User: The target is a DUF2190 family protein: MAKNLVYPRAEHISVPSPADVKSGDPVVVGTNDAGYAGVAIIDAANSYPVTLDLVGSWLIPVKEKVNAGQRVNVGTDGKLTTGAGKKWGVALEGSAAPGADAHVKPLGAF

The starting design is a 78-residue minibinder: SRELKRIFLEIFERGAKSGGKLSAKDRREAERLALENGEYSDDIGYFIFMNFLMFREKGFSYEEAMDKVADQFSFVFQ

Structure prediction before any mutation:
């Protein structure tokens, strides 16, 4: 086995946080075109370690009502939206209403 | 608890001094302790250790880094 393994399977990783984040927040590290998306599992201040889930599915509010397969992004306010923002993930099922929790999954690396 | 933080710190100091890797025994013990004190399962003790190392890389002392991670994972260290 190679000696340089850091996170087995990399389902969760810790990186310097790109912002002040709270547990449960959707997080993008990188740019709209090159980065990775996950969910913070703990609180973290900007530049300090945040532990992100890259693969799970989560219940997170989305500003708009969503349908299964619809792309969701992180807006400048740090919330999920079907509008402009950093690429984050997809809705796995339709949501009940705008602002309701949606069953979503982050893209991981993109 | 302060006692739980001390126990984790002993484990994490060994890991830090062993090139940033916990022995298999220490990894299992950290996970056992994290599960006893929290509801989250899957490798949480390892995530605490990795964050501890990242705080150490920022220049925090062993004690300061332990305090930082105990705050982040307060549901374990109640």
């Amino acid at each position: 086995m190679a000696k340089n393994l850091v996170y087995p399977r990399a389902e969760h990783i810790s990186v310097p946080s790109p912002a002040d984040v709270k547990s449960g927040d959707p997080v993008v590290v990188g740019t709209n075109d090159a980065g990775y998306a996950g969910v913070a599992i703990i609180d973290a201040a900007n530049s300090y370690p945040v532990t992100l889930d890259l693969v799970g599915s989560w219940l997170i509010p989305v500003k708009e009502k969503v349908n299964a397969g619809q792309r969701v992004n992180v807006g400048t306010d740090g919330k999920l939206t079907t509008g402009a923002g950093k690429k984050w993930g997809v809705a796995l099922e339709g949501s009940a209403a705008p602002g309701a929790d949606a069953h979503v999954k982050p893209l991981g690396a993109f | 608890s302060r006692e739980l933080k001390r126990i984790f710190l002993e484990i994490f100091e060994r890991g830090a001094k062993s090139g940033g890797k916990l022995s298999a025994k220490d990894r299992r013990e950290a996970e056992r302790l994290a599960l006893e004190n929290g509801e989250y399962s899957d490798d949480i003790g390892y995530f605490i250790f990795m964050n501890f190392l990242m705080f150490r890389e920022k220049g925090f002392s062993y004690e300061e880094a332990m305090d930082k991670v105990a705050d982040q994972f307060s549901f374990v260290f109640q």

How does it sit on the target?

Model: Every structure and binding effect here is computed, not measured in a laboratory. The binder lays helix 3 across the target's strands and an adjoining loop. Binder Y46 and M50 rest on target Y7, F47 on target H12 and T51, and M54 on target S14, V15, P16 and P49. Binder N51 hydrogen-bonds to target S14 and T51. Further along, binder F55, K58 and F60 gather around target Y48, while binder Q72 and F73 cover target I42.

User: I'm tempted to drop F47A/F73I. Would I miss a better binder?

Model: No, drop it; predicted binding falls far below that of the parent sequence, meaning the best design so far. The swaps remove the rings lying against target H12, T51 and I42, and no reliable bound arrangement emerges. Lost packing is a plausible cause, but neither swap can be blamed alone.

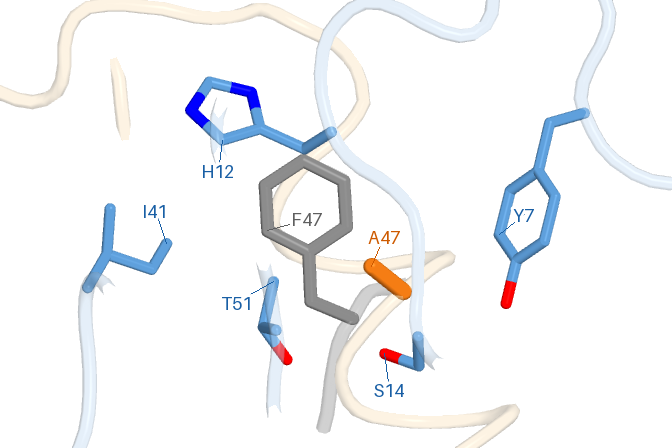
F47A beside target Y7, H12 and T51, with the old side chain gray, the new one orange and target residues blue. Throughout, dashed lines are the polar contacts of just the one model drawn; only those that persist from model to model count as bonds in the text.

User: Should Y40R/F73L bind worse than the parent sequence?

Model: Yes, it is predicted to bind far worse. Binder loop residue Y40 has no stable target contact here, whereas F73 leans on target I42. Leucine may cover that greasy side chain less well than a ring does, though the added charge could also matter. The new contacts are uncertain.

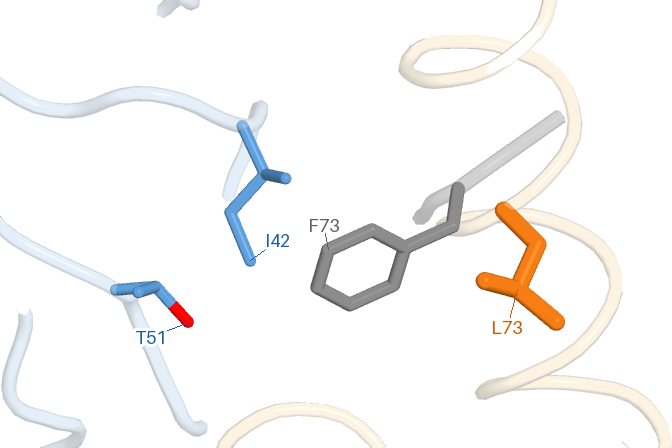
F73L beside target I42 and T51.

User: After R27E/Q72I, does the binder bind more or less avidly?

Model: Much less avidly, by prediction. Binder Q72, in helix 4, touches target I42 and hydrogen-bonds to the backbone of target P49, a bond an isoleucine side chain cannot make. R27E reverses a helix 2 charge that only grazes target P8. With no dependable placement for this design, the missing bond is just a likely contributor.

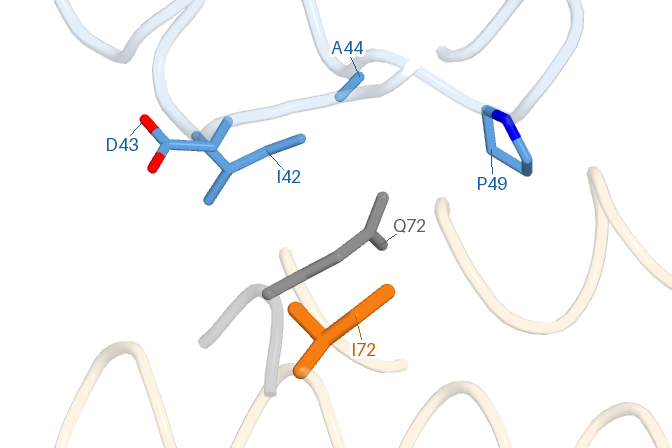
Q72I laid onto the parent sequence's pose, near target I42, D43 and P49.

User: Could M50F/F60I give the binder a tighter hold?

Model: No, the modelled hold is far looser, with no clear binding position. A rigid ring replaces the flexible methionine on target Y7, and a smaller, branched side chain replaces the loop phenylalanine on target Y48. Both positions stay hydrophobic, which suggests that shape matters too.

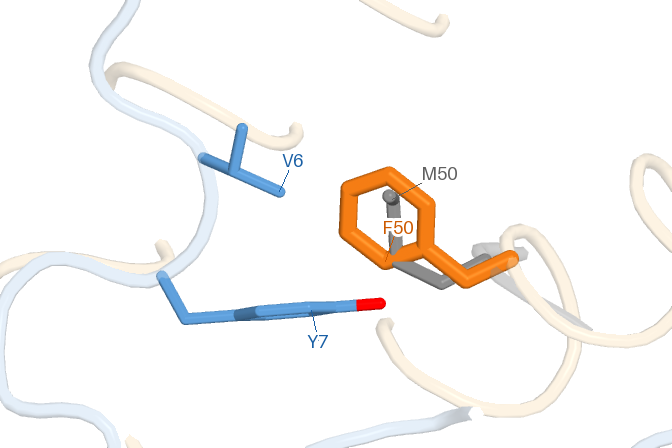
M50F beside target V6 and Y7.

User: Would dropping E39Y/M50R mean missing a better binder?

Model: No, predicted binding declines. Binder E39 sits in a loop without a lasting target partner, while M50R puts a charge where methionine meets target Y7. That may spoil a nonpolar contact, but the new arrangement is too uncertain to tell.

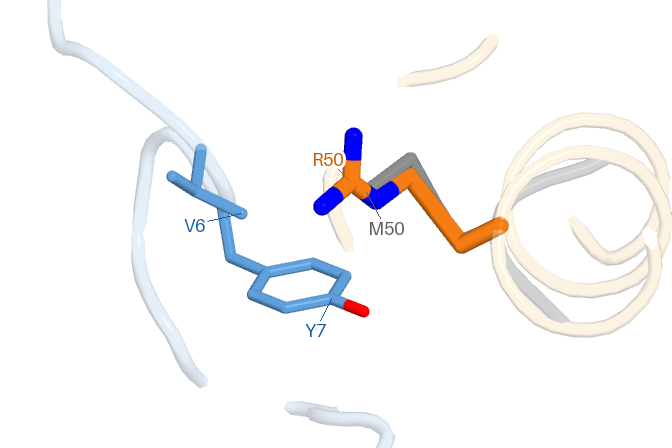
M50R beside target V6 and Y7.

User: Should we expect F47T/K58F to bind worse than the parent sequence?

Model: No, it is expected to bind better, and it becomes the parent sequence. Binder T47 keeps target H12 and T51, adds Y7 and I13, and makes a backbone hydrogen bond to target S14. Binder F58 stays on target Y48 but gives up lysine's bond to the target S47 backbone.

Elsewhere, binder R27 replaces Y46 in bonding to the target V6 backbone, binder M50 leaves target Y7, and binder D42 gains a salt bridge to target R9 and a backbone bond to H12. A smaller residue at 47 may let the helix settle differently, though the gain belongs to the pair.

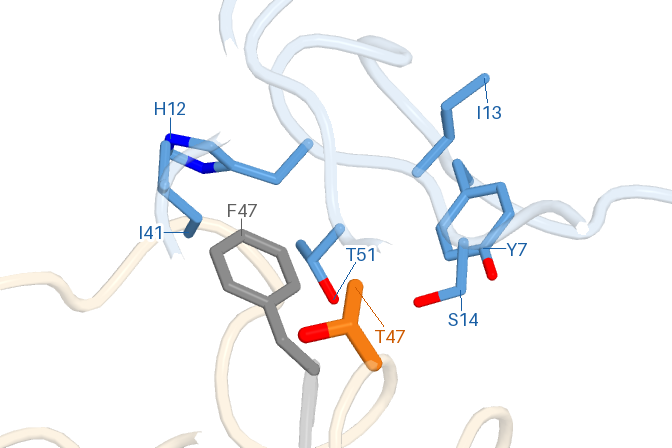
F47T among target Y7, H12, I13, S14 and T51.

User: Is binding more or less avid after Y40L/N51T?

Model: Far less avid, the prediction suggests, and the binder finds no convincing seat. In the parent sequence, binder Y40 now touches target I41, and N51 bonds to target S14 and T51 while resting on P49. Threonine is polar but may be too short to bridge both partners; losing the ring at 40 could also hurt.

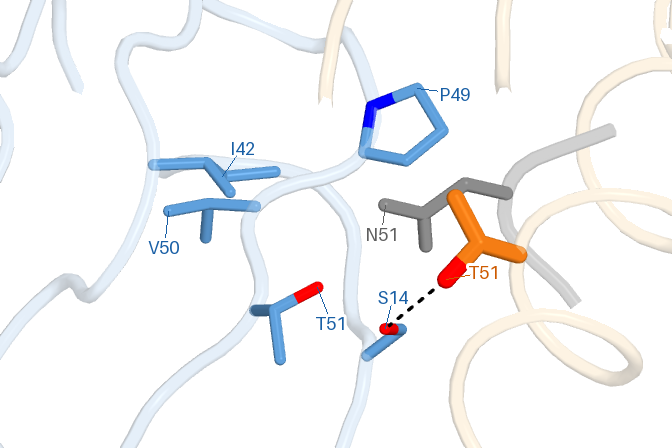
N51T beside target S14, P49 and T51.

User: Could M54V/F55S tighten the hold?

Model: No, the computed hold is much looser. These helix 3 neighbors together cover target V15, P16, Y48 and P49. Shortening both, and making one polar, probably uncovers that hydrophobic patch, although the resulting contacts cannot be read reliably.

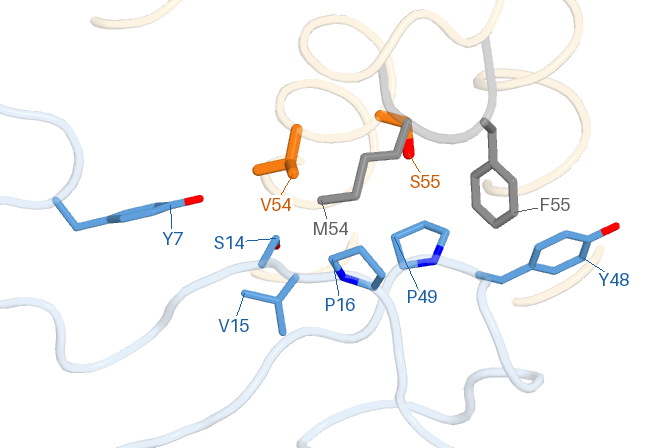
M54V/F55S laid onto the parent sequence's pose, near target V15, P16, Y48 and P49.

User: If I leave out E39A/T47I, do I miss a better binder?

Model: Yes, keep it; predicted binding is far better, and both swaps enter the parent sequence. Binder I47 lies against target Y7, H12 and T51, without threonine's contacts to I13 and S14. Its nonpolar side chain may suit those rings better.

Binder position 39 has no persistent contact before or after, but its neighbor Y40 now touches and hydrogen-bonds to target H12. Binder K21 bonds to the target K3 backbone, and a like-charge pairing of binder D42 with target E11 disappears, though so do the bonds from R27 to target V6 and D42 to target H12. Either swap could drive these shifts.

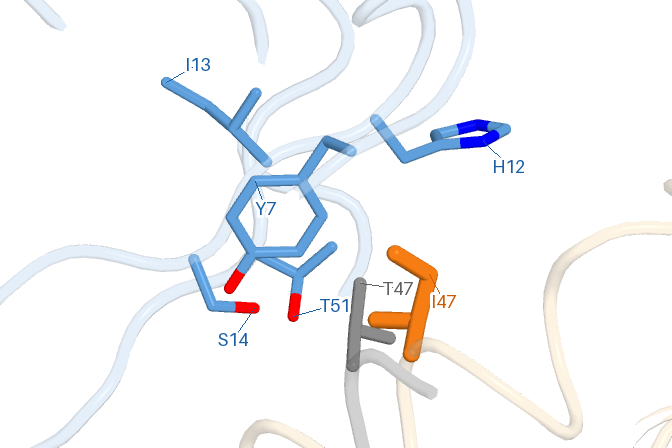
T47I among target Y7, H12, I13 and T51.

User: Should R27Q/F55Y bind worse than the parent sequence?

Model: No, about the same in the prediction, so the parent sequence stays. Binder Y55 covers target Y48 and P49 as phenylalanine does, suggesting that the ring matters and the hydroxyl is tolerated. Binder position 27 loses its faint touch on target P8, and N51 slips off target P49, with no evident net cost.

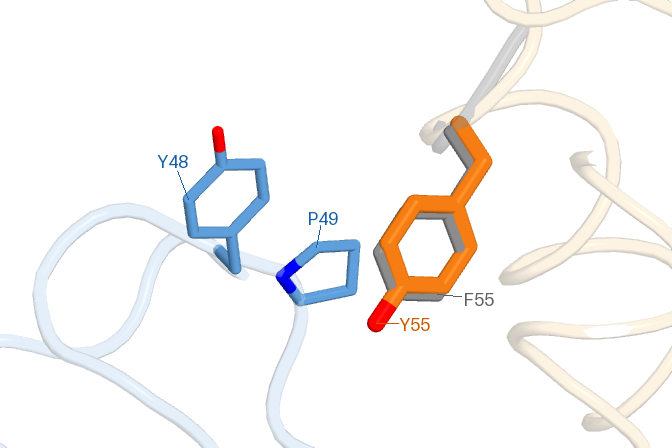
F55Y beside target Y48 and P49.

User: Does S41E/F73M bind more or less avidly?

Model: Much less avidly, as modelled, with no trustworthy bound structure. Binder S41 brushes target E11 and H12 from a loop, so a glutamate there might be repelled by E11. F73M also takes the ring away from target I42. Either could account for the loss.

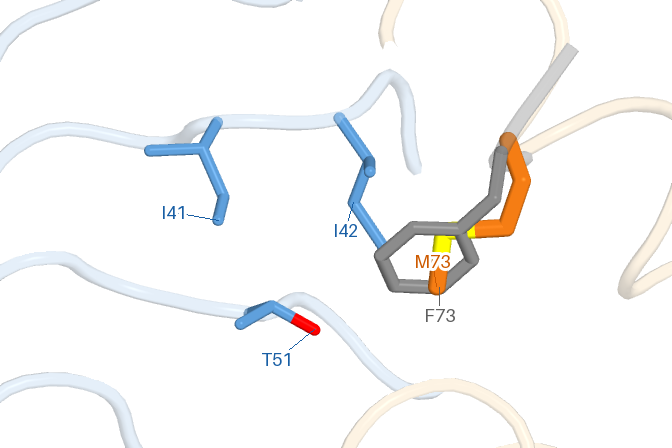
F73M beside target I41, I42 and T51.

User: Could E31D/I47L give a tighter hold?

Model: Yes, a tighter predicted hold, and this design becomes the parent sequence. Binder L47 meets the same target residues as isoleucine: Y7, H12 and T51. Binder position 31, in helix 2, has no regular contact with either side chain. Leucine's branching may fit better, but the contacts do not explain the gain.

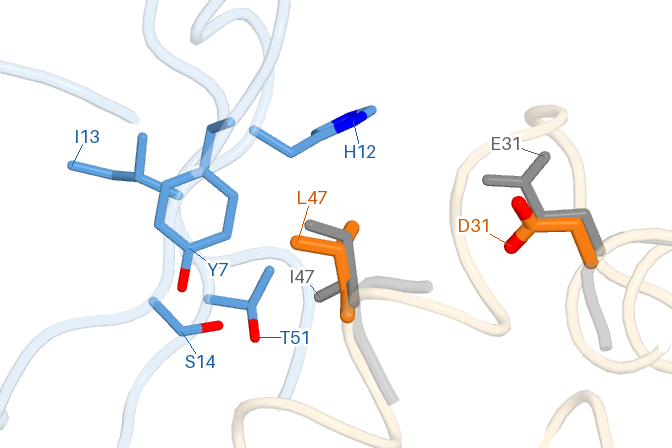
I47L/E31D, shown with target Y7, H12 and T51.

User: I'm inclined to drop D43N/M54V. Would that cost me a better binder?

Model: No, computed binding declines steeply, leaving the binder's position unresolved. Binder loop residue D43 touches and hydrogen-bonds to target H12, and asparagine removes its charge. Valine probably cannot span target S14, V15, P16 and P49 as M54 does. Both designs carrying M54V fare badly, though neither isolates it.

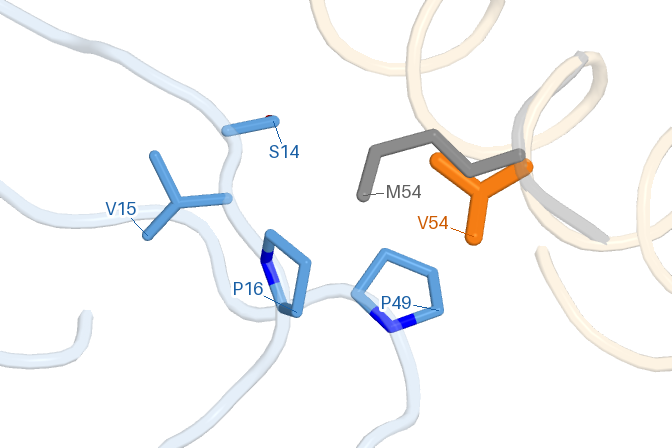
M54V laid onto the parent sequence's pose, near target S14, V15, P16 and P49.

User: Is Y40W/L47A likely to bind worse than the parent sequence?

Model: No, it is predicted to bind about equally, and the parent sequence is unchanged. Binder W40 keeps target I41 but loses H12, while A47 trades leucine's packing for a light touch on target S14 and T51. Binder D42 gains a salt bridge to target R9, and binder D43 bonds to the target H12 backbone, albeit near the like charge of E11. These bonds may compensate. Alanine at 47 is thus tolerated here, which casts more suspicion on F73I in the earlier F47A/F73I design.

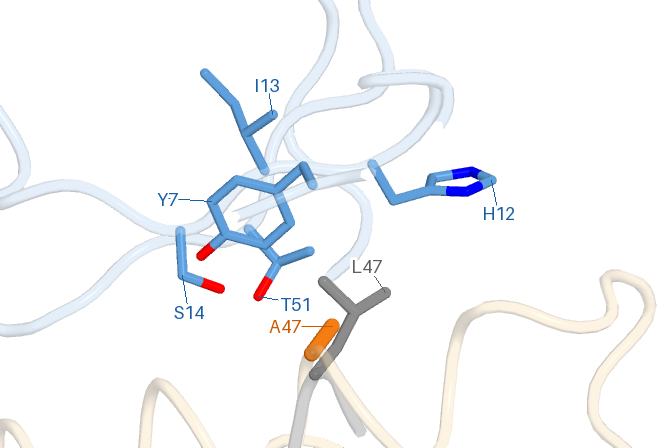
L47A among target Y7, H12, S14 and T51.

User: After E36K/F58K, is binding more or less avid?

Model: Apparently neither; modelled binding looks unchanged, and neither swap is carried forward. Binder K58 still lies along target Y48 and regains its bond to the S47 backbone, while position 36 in helix 2 remains without a firm contact. Binder D42 pairs with target R9, and Y40 leaves target I41. Lysine's long hydrocarbon stem seems able to stand in for the ring, hinting that F47T matters more in the earlier F47T/K58F gain.

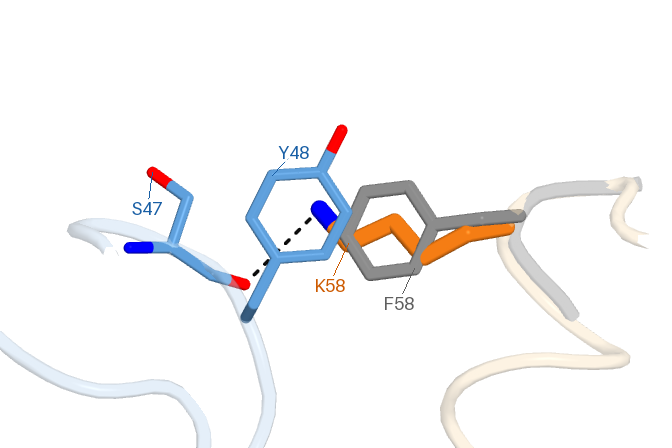
F58K beside target S47 and Y48.

User: Might L47Y/F58S strengthen the hold?

Model: No, the expected hold is far looser. Binder Y47 keeps leucine's partners, adds target I13 and bonds to the target H12 backbone. However, binder S58 scarcely reaches target Y48, and binder D43 no longer packs against target H12. Uncovering Y48 or crowding position 47 may outweigh the additions: more contacts at one position need not make a better design.

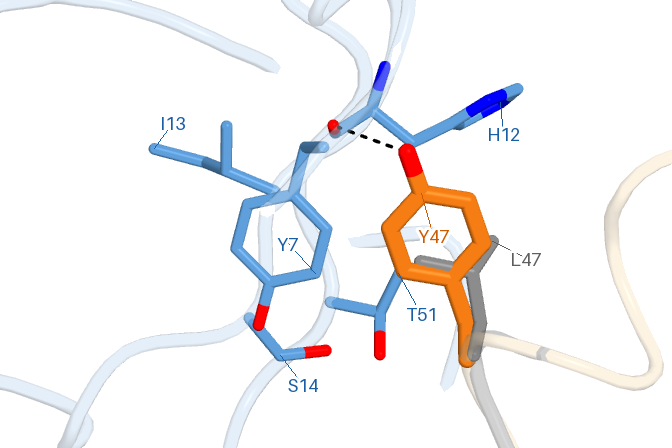
L47Y among target Y7, H12, I13 and T51.

User: Would I miss a better binder by setting aside N51F/F58W?

Model: No, predicted binding drops sharply, and no well-defined complex emerges. Phenylalanine cannot reproduce the side-chain hydrogen bonds from binder N51 to target S14 and T51, and it adds bulk mid-interface. Tryptophan may also be awkward against target Y48.

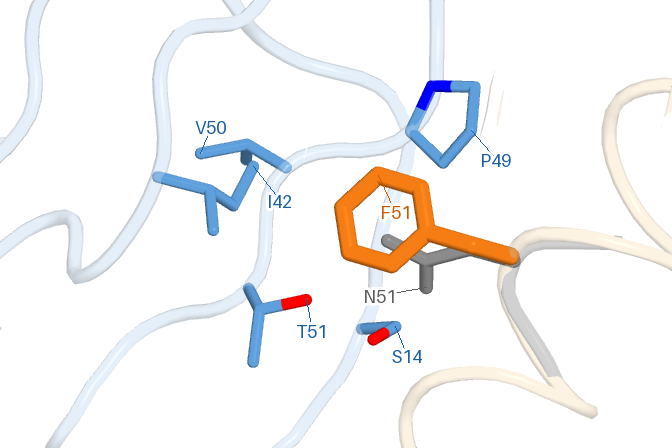
N51F laid onto the parent sequence's pose, near target S14, P49 and T51.

User: Should M50F/M54V bind worse than the parent sequence?

Model: Yes, far worse by computation. Binder position 50 shifts from target Y7 to S14, and V54 keeps target P49 but loses S14, V15 and P16. Binder L47 also leaves target Y7, and Y46 loses its bond to target V6. Binder R27 picks up target V6 and Y7, and D42 pairs with target R9, but this apparently cannot replace what the methionines provide.

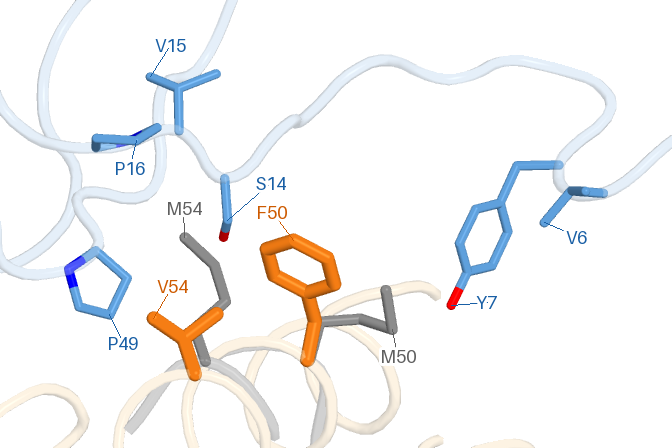
M50F/M54V beside target Y7, S14, V15, P16 and P49.

User: Which design comes out best, and what does this target want?

Model: The best carries E31D/E39A/F47L/K58F relative to the start, and is predicted to bind far better: SRELKRIFLEIFERGAKSGGKLSAKDRREADRLALENGAYSDDIGYLIFMNFLMFREFGFSYEEAMDKVADQFSFVFQ

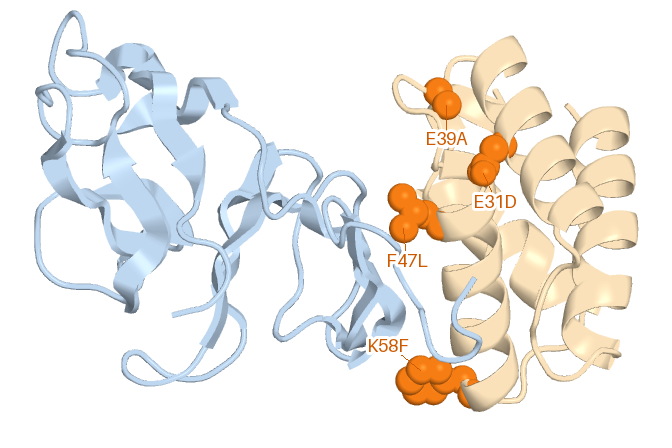
The whole final complex, with the target pale blue, the binder pale orange and side chains differing from the start as orange spheres.

The predictions favor a largely hydrophobic helix 3 face around a polar N51, which bonds to target S14 and T51. Since the swaps come in pairs, each positional preference is an inference. At binder 47, a medium aliphatic residue, especially leucine, looks best against target Y7, H12 and T51, although alanine can be tolerated. Flexible methionines suit binder 50, against target Y7, and 54, across target S14, V15, P16 and P49.

Around target Y48, the predictions favor phenylalanine or tyrosine at binder 55, phenylalanine or lysine at 58, and phenylalanine at 60. They also favor keeping binder Q72 for its backbone bonds to the target, F73 over target I42, and loop residues such as Y40 and D43 that can hydrogen-bond to target H12. They argue against replacing binder N51 or Q72, putting a ring or charge at 50, shrinking 54, 55 or 58, or trading the ring at 73 for a non-aromatic side chain.